A lone tryptophan, set in a helix, stands out in the site considered here, a surface it shares with phenylalanines, leucines and several acidic side chains. The site belongs to a barstar (barnase inhibitor) domain-containing protein from Paenibacillus, and the binder was a nanobody of 115 residues.

Target sequence: MRTITYKHSKTDGLLGYELLPARYGEKWDQIQADSVFIYAGDFDYLIPYLKKHYPIVDPVTNDRYGYFDTSGFNPIAKALWTNILAEMKAYQTKDRELKAFIRSLVTWLEIQLEWADEIIIFGNL

Starting nanobody: QLQLVESGGGLVQAGGSMRLSCAASRNISSDWVGWHRQAPGKQRELVAKIKGDKTDYADSVKGRFTISRDNTKNTVYLQMNSLKVEDTAVYYCAALDFSLRKLYWGQGTQVTVSS

Structure prediction before any mutation:
Amino acid sequence: MRTITYKHSKTDGLLGYELLPARYGEKWDQIQADSVFIYAGDFDYLIPYLKKHYPIVDPVTNDRYGYFDTSGFNPIAKALWTNILAEMKAYQTKDRELKAFIRSLVTWLEIQLEWADEIIIFGNL
Amino acid sequence: QLQLVESGGGLVQAGGSMRLSCAASRNISSDWVGWHRQAPGKQRELVAKIKGDKTDYADSVKGRFTISRDNTKNTVYLQMNSLKVEDTAVYYCAALDFSLRKLYWGQGTQVTVSS
């Protein structure tokens, strides 16, 4: 697991979000190989891109998720990530560090989505 | 429905050791399991996690705490050595059930470290 950061570090505690690429029908102990952690304060910059796409339906369980869950499981499918990525890539800012943070995350997401069916966001808040 | 029950907490002197148990209502050997703690007036923090044979720890407990599991008992343990007063907290276990795709929490167990 690696951390992608903008302003926050391990000295801010362990509250945050883990991004877990997975394939449908595979044992989930295989999905640890390339996960990312983002501290809660840095993840706040990403929440608007996610929450606007809710509600979502998990195609594996058919459960409906009415809102982005900061304390739980958010099973976001590849097709939805494609839309989210397009929006993140269009974002304009004068803040070079924020731009670099978003670019680093987009690069990682694109690599994972070449093989993954979903990227699950687990919030530990 | 996954149920988690923590046990093994209590009072211990600084420098002492204690082992916490998290008993699950079903096999959790492949699940992501985390030990968290919450001190009075503070936010809950992750201190240790296990998934498969991989473990990780918060810097504040690394080298002192060990997470492990017993698959025959559906139980995850937290061995806490060289305890400090700042380790005083309610300790919770949590398991991420990927088949139900949900995070489950126990009710917690109190650990009190006296000087």

Every structure and binding outcome described here was predicted by computation, and none was measured. Each mutant was built on the best nanobody so far, called the reference, and compared with it.

The S30N and L96F double mutant was predicted to be less able to bind the target than the starting design. Neither nanobody could be placed reliably on the target, so contacts could not explain the loss or divide it between the CDR1 and CDR3 mutations. Both were dropped.

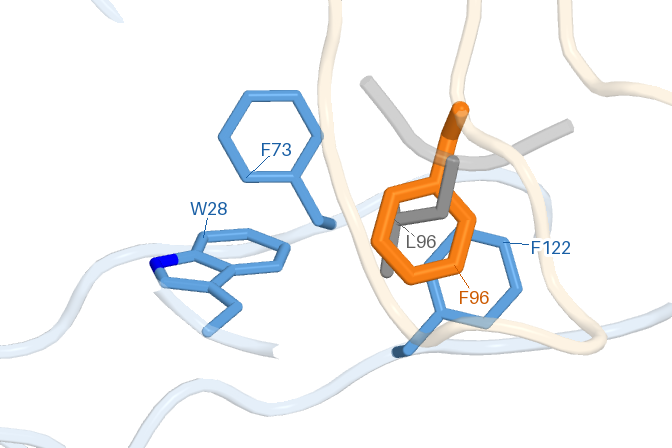
L96F is shown near target W28, F73 and F122, with the old side chain in gray, the new one in orange and target residues in blue. Only one of the repeated predictions is pictured each time, with dashes for its possible hydrogen bonds; the discussion ignores those that don't recur across predictions.

The L103K mutant was expected to bind about as tightly as the reference. It put a charge in place of a hydrophobic CDR3 side chain, but with no dependable pose before or after, the tie said little about this position. Leucine stayed.

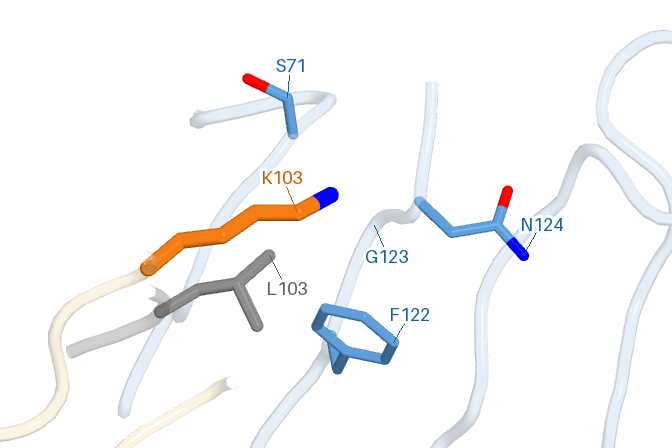
L103K is shown with target S71, F122, G123 and N124.

What S30R produced in the prediction was essentially unaltered binding. Unlike the reference, this mutant had a credible pose, in which the CDR1 arginine lay against target W28 and D29, hydrogen-bonding to the backbone of the first and forming a salt bridge with the second. These complementary contacts brought no clear advantage, and the mutation was not kept.

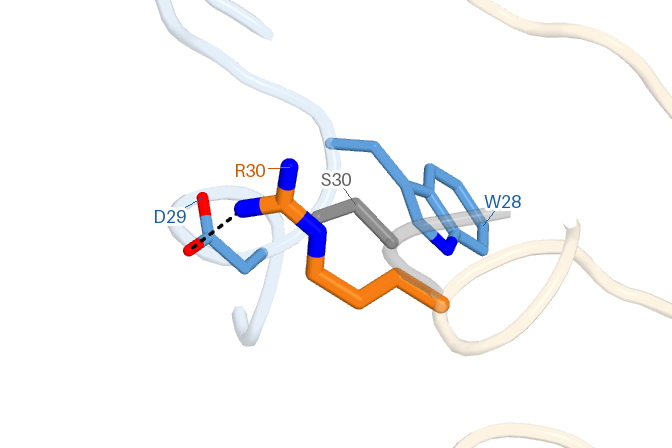
S30R is shown with target W28 and D29.

In the R101N mutant, the modelled association with the target was weaker than in the reference. Removing a positive charge from CDR3 may have been costly beside a site rich in acids, although neither pose was certain enough to confirm this. Arginine was retained.

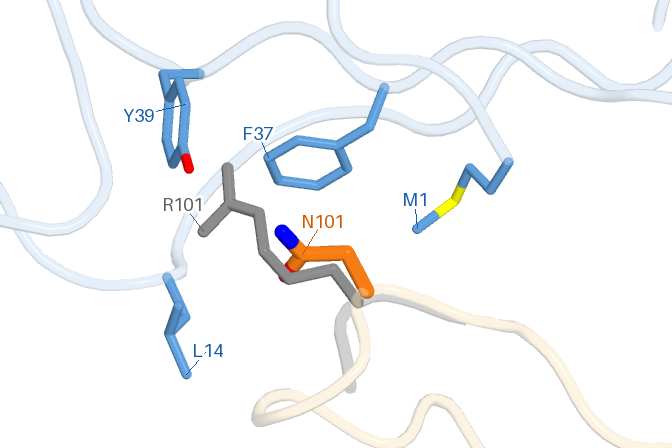
R101N is shown with target M1, L14, F37 and Y39, the old binder overlaid on the new pose.

Introducing S30P with D31L brought a predicted decline in binding, and both were set aside. Proline restricts the backbone, and leucine in place of aspartate removes a charge. Either could have disturbed CDR1, but no trustworthy pose was available to suggest which.

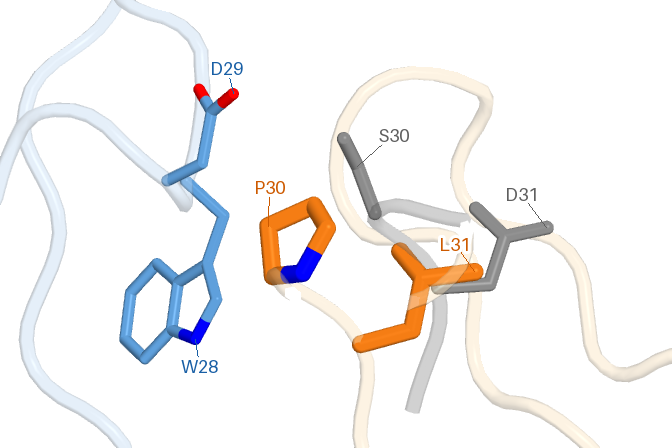
S30P and D31L are shown with target W28 and D29.

The F98I and R101T double mutant was computed to be less able to bind, and the reference stood. CDR3 gave up an aromatic ring and a positive charge together, and its placement remained unresolved. The result agreed with that of R101N, though the two mutations could not be weighed separately.

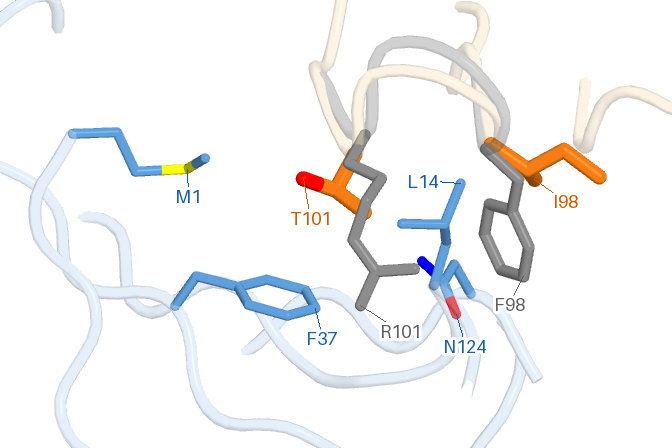
R101T and F98I are shown with target M1, L14, F37 and N124, the old binder overlaid on the new pose.

The L96A mutant was expected to bind far more tightly than the reference. Where the leucine version had no settled pose, alanine at this CDR3 position rested against target F73 and F122, both on strands. A methyl group probably fitted beside these rings where a longer side chain had held the surfaces apart. This mutant became the reference.

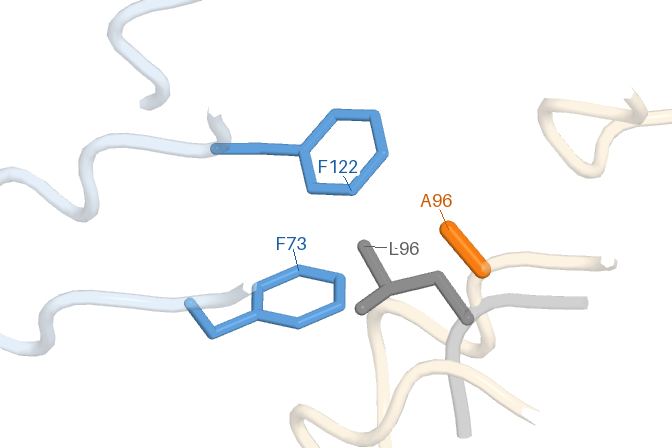
L96A is shown with target F73 and F122.

What D56N produced was weaker predicted binding. Aspartate and asparagine at this CDR2 position both touched target L14, so the contacts did not account for the difference. The two are nearly alike in shape, which suggested a role for charge or hydrogen bonding. Aspartate stayed.

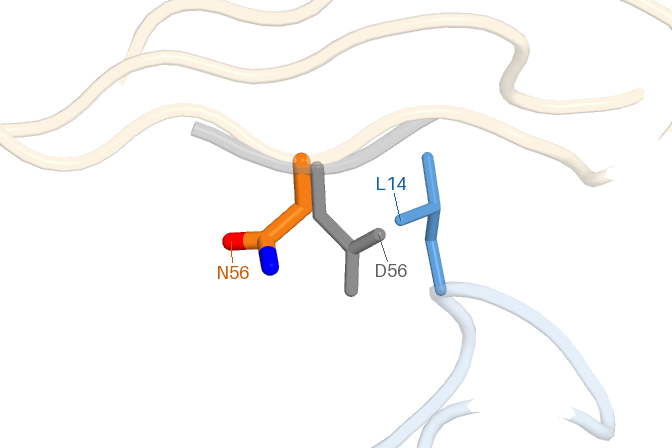
D56N is shown with target L14.

In the L103P mutant, the computed hold on the target was far weaker than in the reference. Leucine had leaned on target F122, whereas proline met target F73 instead. Proline also lacks a backbone amide hydrogen, so it may have distorted the end of CDR3 besides giving up a hydrophobic contact. It was rejected.

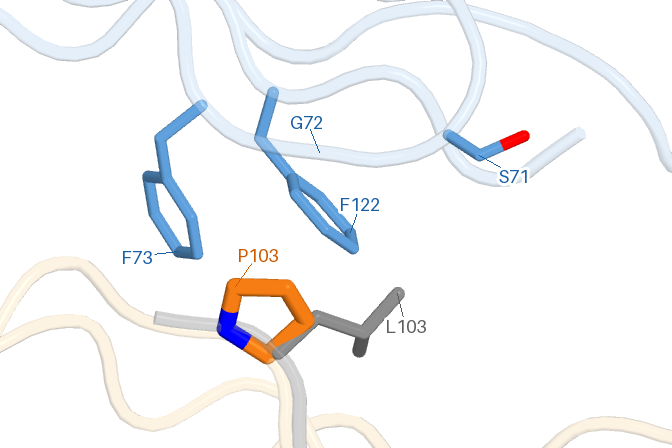
L103P is shown with target S71, G72, F73 and F122.

Introducing A96V led to a steep fall in predicted binding. Alanine's fit against target F73 and F122 gave way to a complex with no reliable arrangement. Valine adds only two methyl groups, but it branches next to the backbone, where there was apparently little room. Alanine was retained.

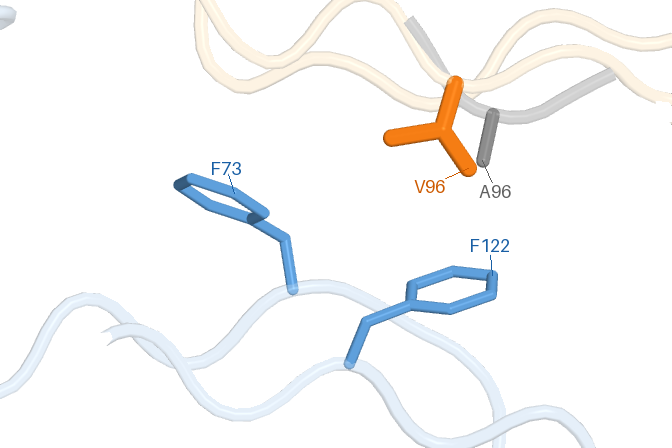
A96V is shown with target F73 and F122.

The A96M mutant was predicted to be much less able to bind and was discarded. Methionine still reached target F73 and F122, but contacts shifted around it. Binder K49 lost its packing against target L14, binder F98 left target F122, and binder R101 moved from target I120 to D58 and T61. The flexible chain seemed to fit only at its neighbours' expense, consistent with the poor showing of leucine, phenylalanine and valine here.

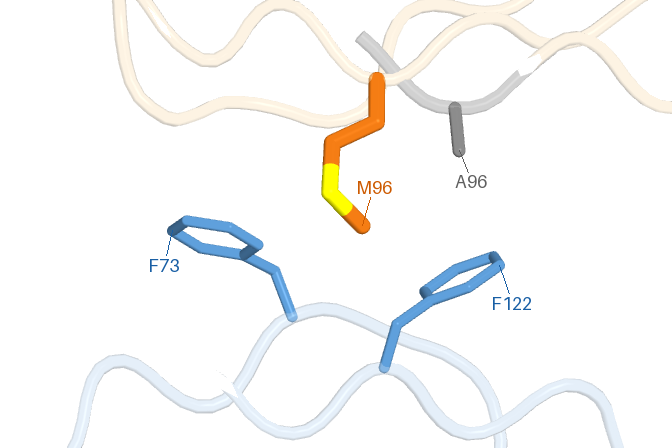
A96M is shown with target F73 and F122.

The W32I mutant was expected to bind more tightly than the reference. The CDR1 tryptophan had lain against target F122 and N124, while isoleucine touched target E18. Binder K54 gained contact with target M1, binder F98 reached target I120, and binder R101 exchanged target I120 for P75. Removing the bulky ring plausibly let the loops settle more favourably, and this mutant became the reference.

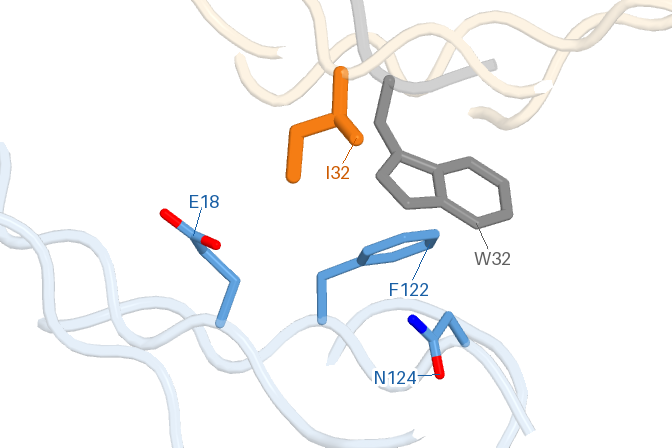
W32I is shown with target E18, F122 and N124.

What S30K and K49I together produced was far weaker modelled binding, and neither was kept. Binder S30 had only grazed target W28 and D29, and lysine there grazed W28 alone. In CDR2, K49 had packed against target L14 and hydrogen-bonded to its backbone, whereas isoleucine, whose side chain cannot donate such a bond, made no lasting contact. Binder I32, K54 and F98 also lost their respective contacts with target E18, M1 and I120. The missing hydrogen bond offered one explanation, but neither mutation was tested alone.

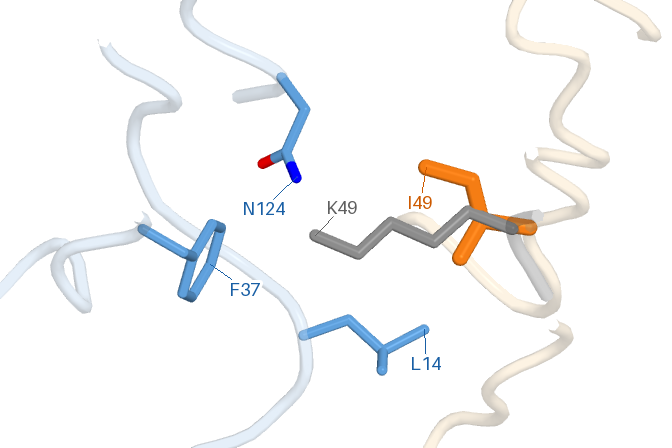
K49I is shown with target L14, F37 and N124.

In the K54D and S99Y double mutant, the predicted association was stronger than in the reference, and both mutations were carried forward. Position 54 in CDR2 touched target M1 before and after its charge was reversed. In CDR3, serine had merely brushed target W28, while tyrosine lay against both E26 and W28 of the target. The broad ring may have supplied useful packing, although the charge reversal could also have contributed.

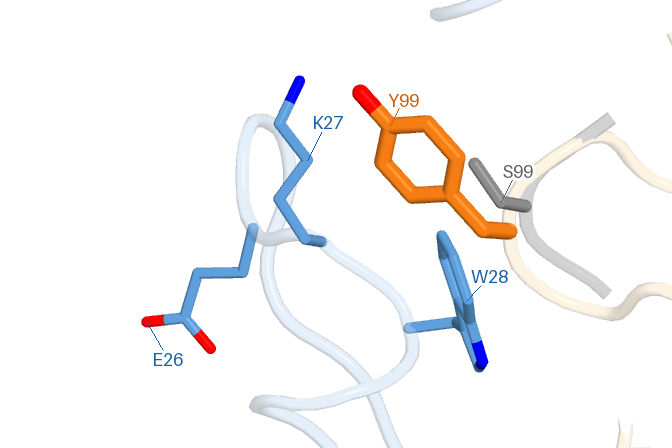
S99Y is shown with target E26, K27 and W28.

Introducing N27L gave no appreciable shift in computed binding. Neither side chain at this CDR1 position kept in contact with the target, which probably explained why a change from polar to hydrophobic mattered so little. The reference was unchanged.

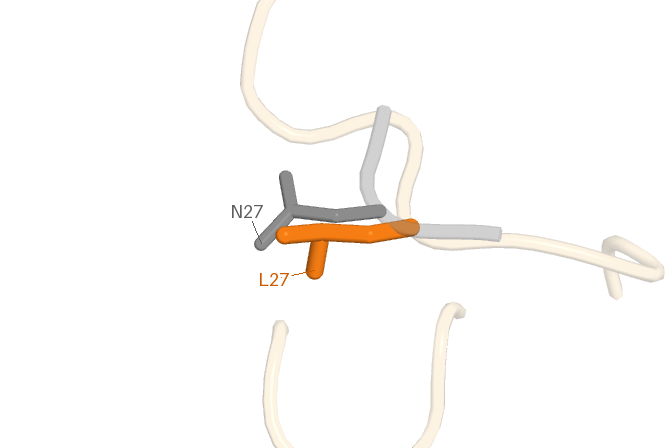
N27L is shown with no target residue near enough to be drawn.

The S30I and K49I double mutant was predicted to be far less able to bind and was not adopted. Binder position 30 remained peripheral, skimming target W28 but no longer D29. Isoleucine at binder position 49 traded the hydrogen bond and packing at target L14 for a glancing contact with target N124, and binder R101 lost touch with target V60. Two large losses now shared K49I, which pointed toward the lysine's importance without isolating it.

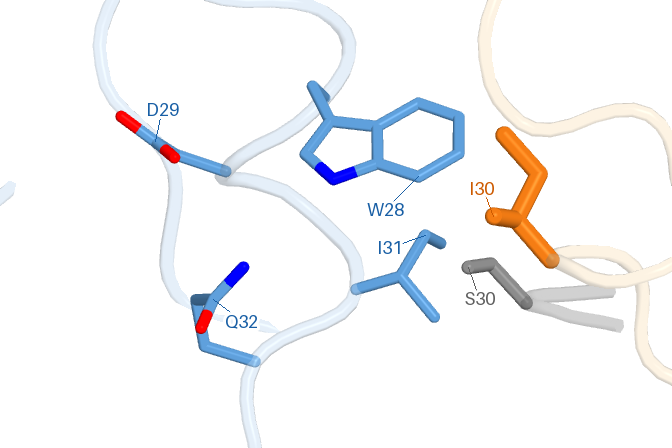
S30I is shown with target W28, D29, I31 and Q32.

The best design overall carried W32I, K54D, L96A and S99Y. It was predicted to bind far better than the starting nanobody, and its interface was modelled with confidence.

Final nanobody: QLQLVESGGGLVQAGGSMRLSCAASRNISSDIVGWHRQAPGKQRELVAKIKGDDTDYADSVKGRFTISRDNTKNTVYLQMNSLKVEDTAVYYCAAADFYLRKLYWGQGTQVTVSS

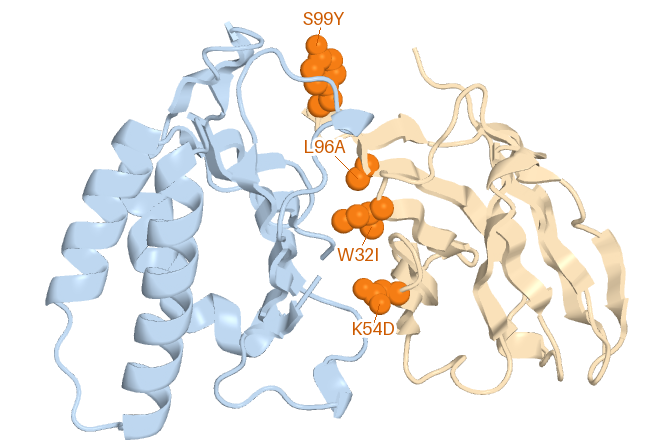
The whole final complex is shown with the target in pale blue, the binder in pale orange and the side chains that differ from the start as orange spheres.

For this target, the predictions favoured a CDR3 fitted closely to target F73 and F122. That meant a very small side chain, alanine, at binder position 96, with larger hydrophobic groups nearby: binder L103 against target F122, and binder F98 against both rings as well as target E18, L20 and I120. They also favoured isoleucine over tryptophan at binder position 32 and, as a pair, aspartate at 54 with a tyrosine at 99 that reached target W28.

Around this core, the preferred model used long, positively charged side chains. Binder R101 formed salt bridges with target D58 and E118, and binder K49 bonded to the backbone of target L14. Binder K51, which was never varied, paired with target E18 and hydrogen-bonded to target S35. Single mutations at binder positions 27 and 30 offered no predicted gain. The changes to avoid in the binder, by these predictions, were extra bulk at 96, proline at 103, asparagine in place of D56, and those that removed R101 or, on the evidence of double mutants alone, K49 or F98.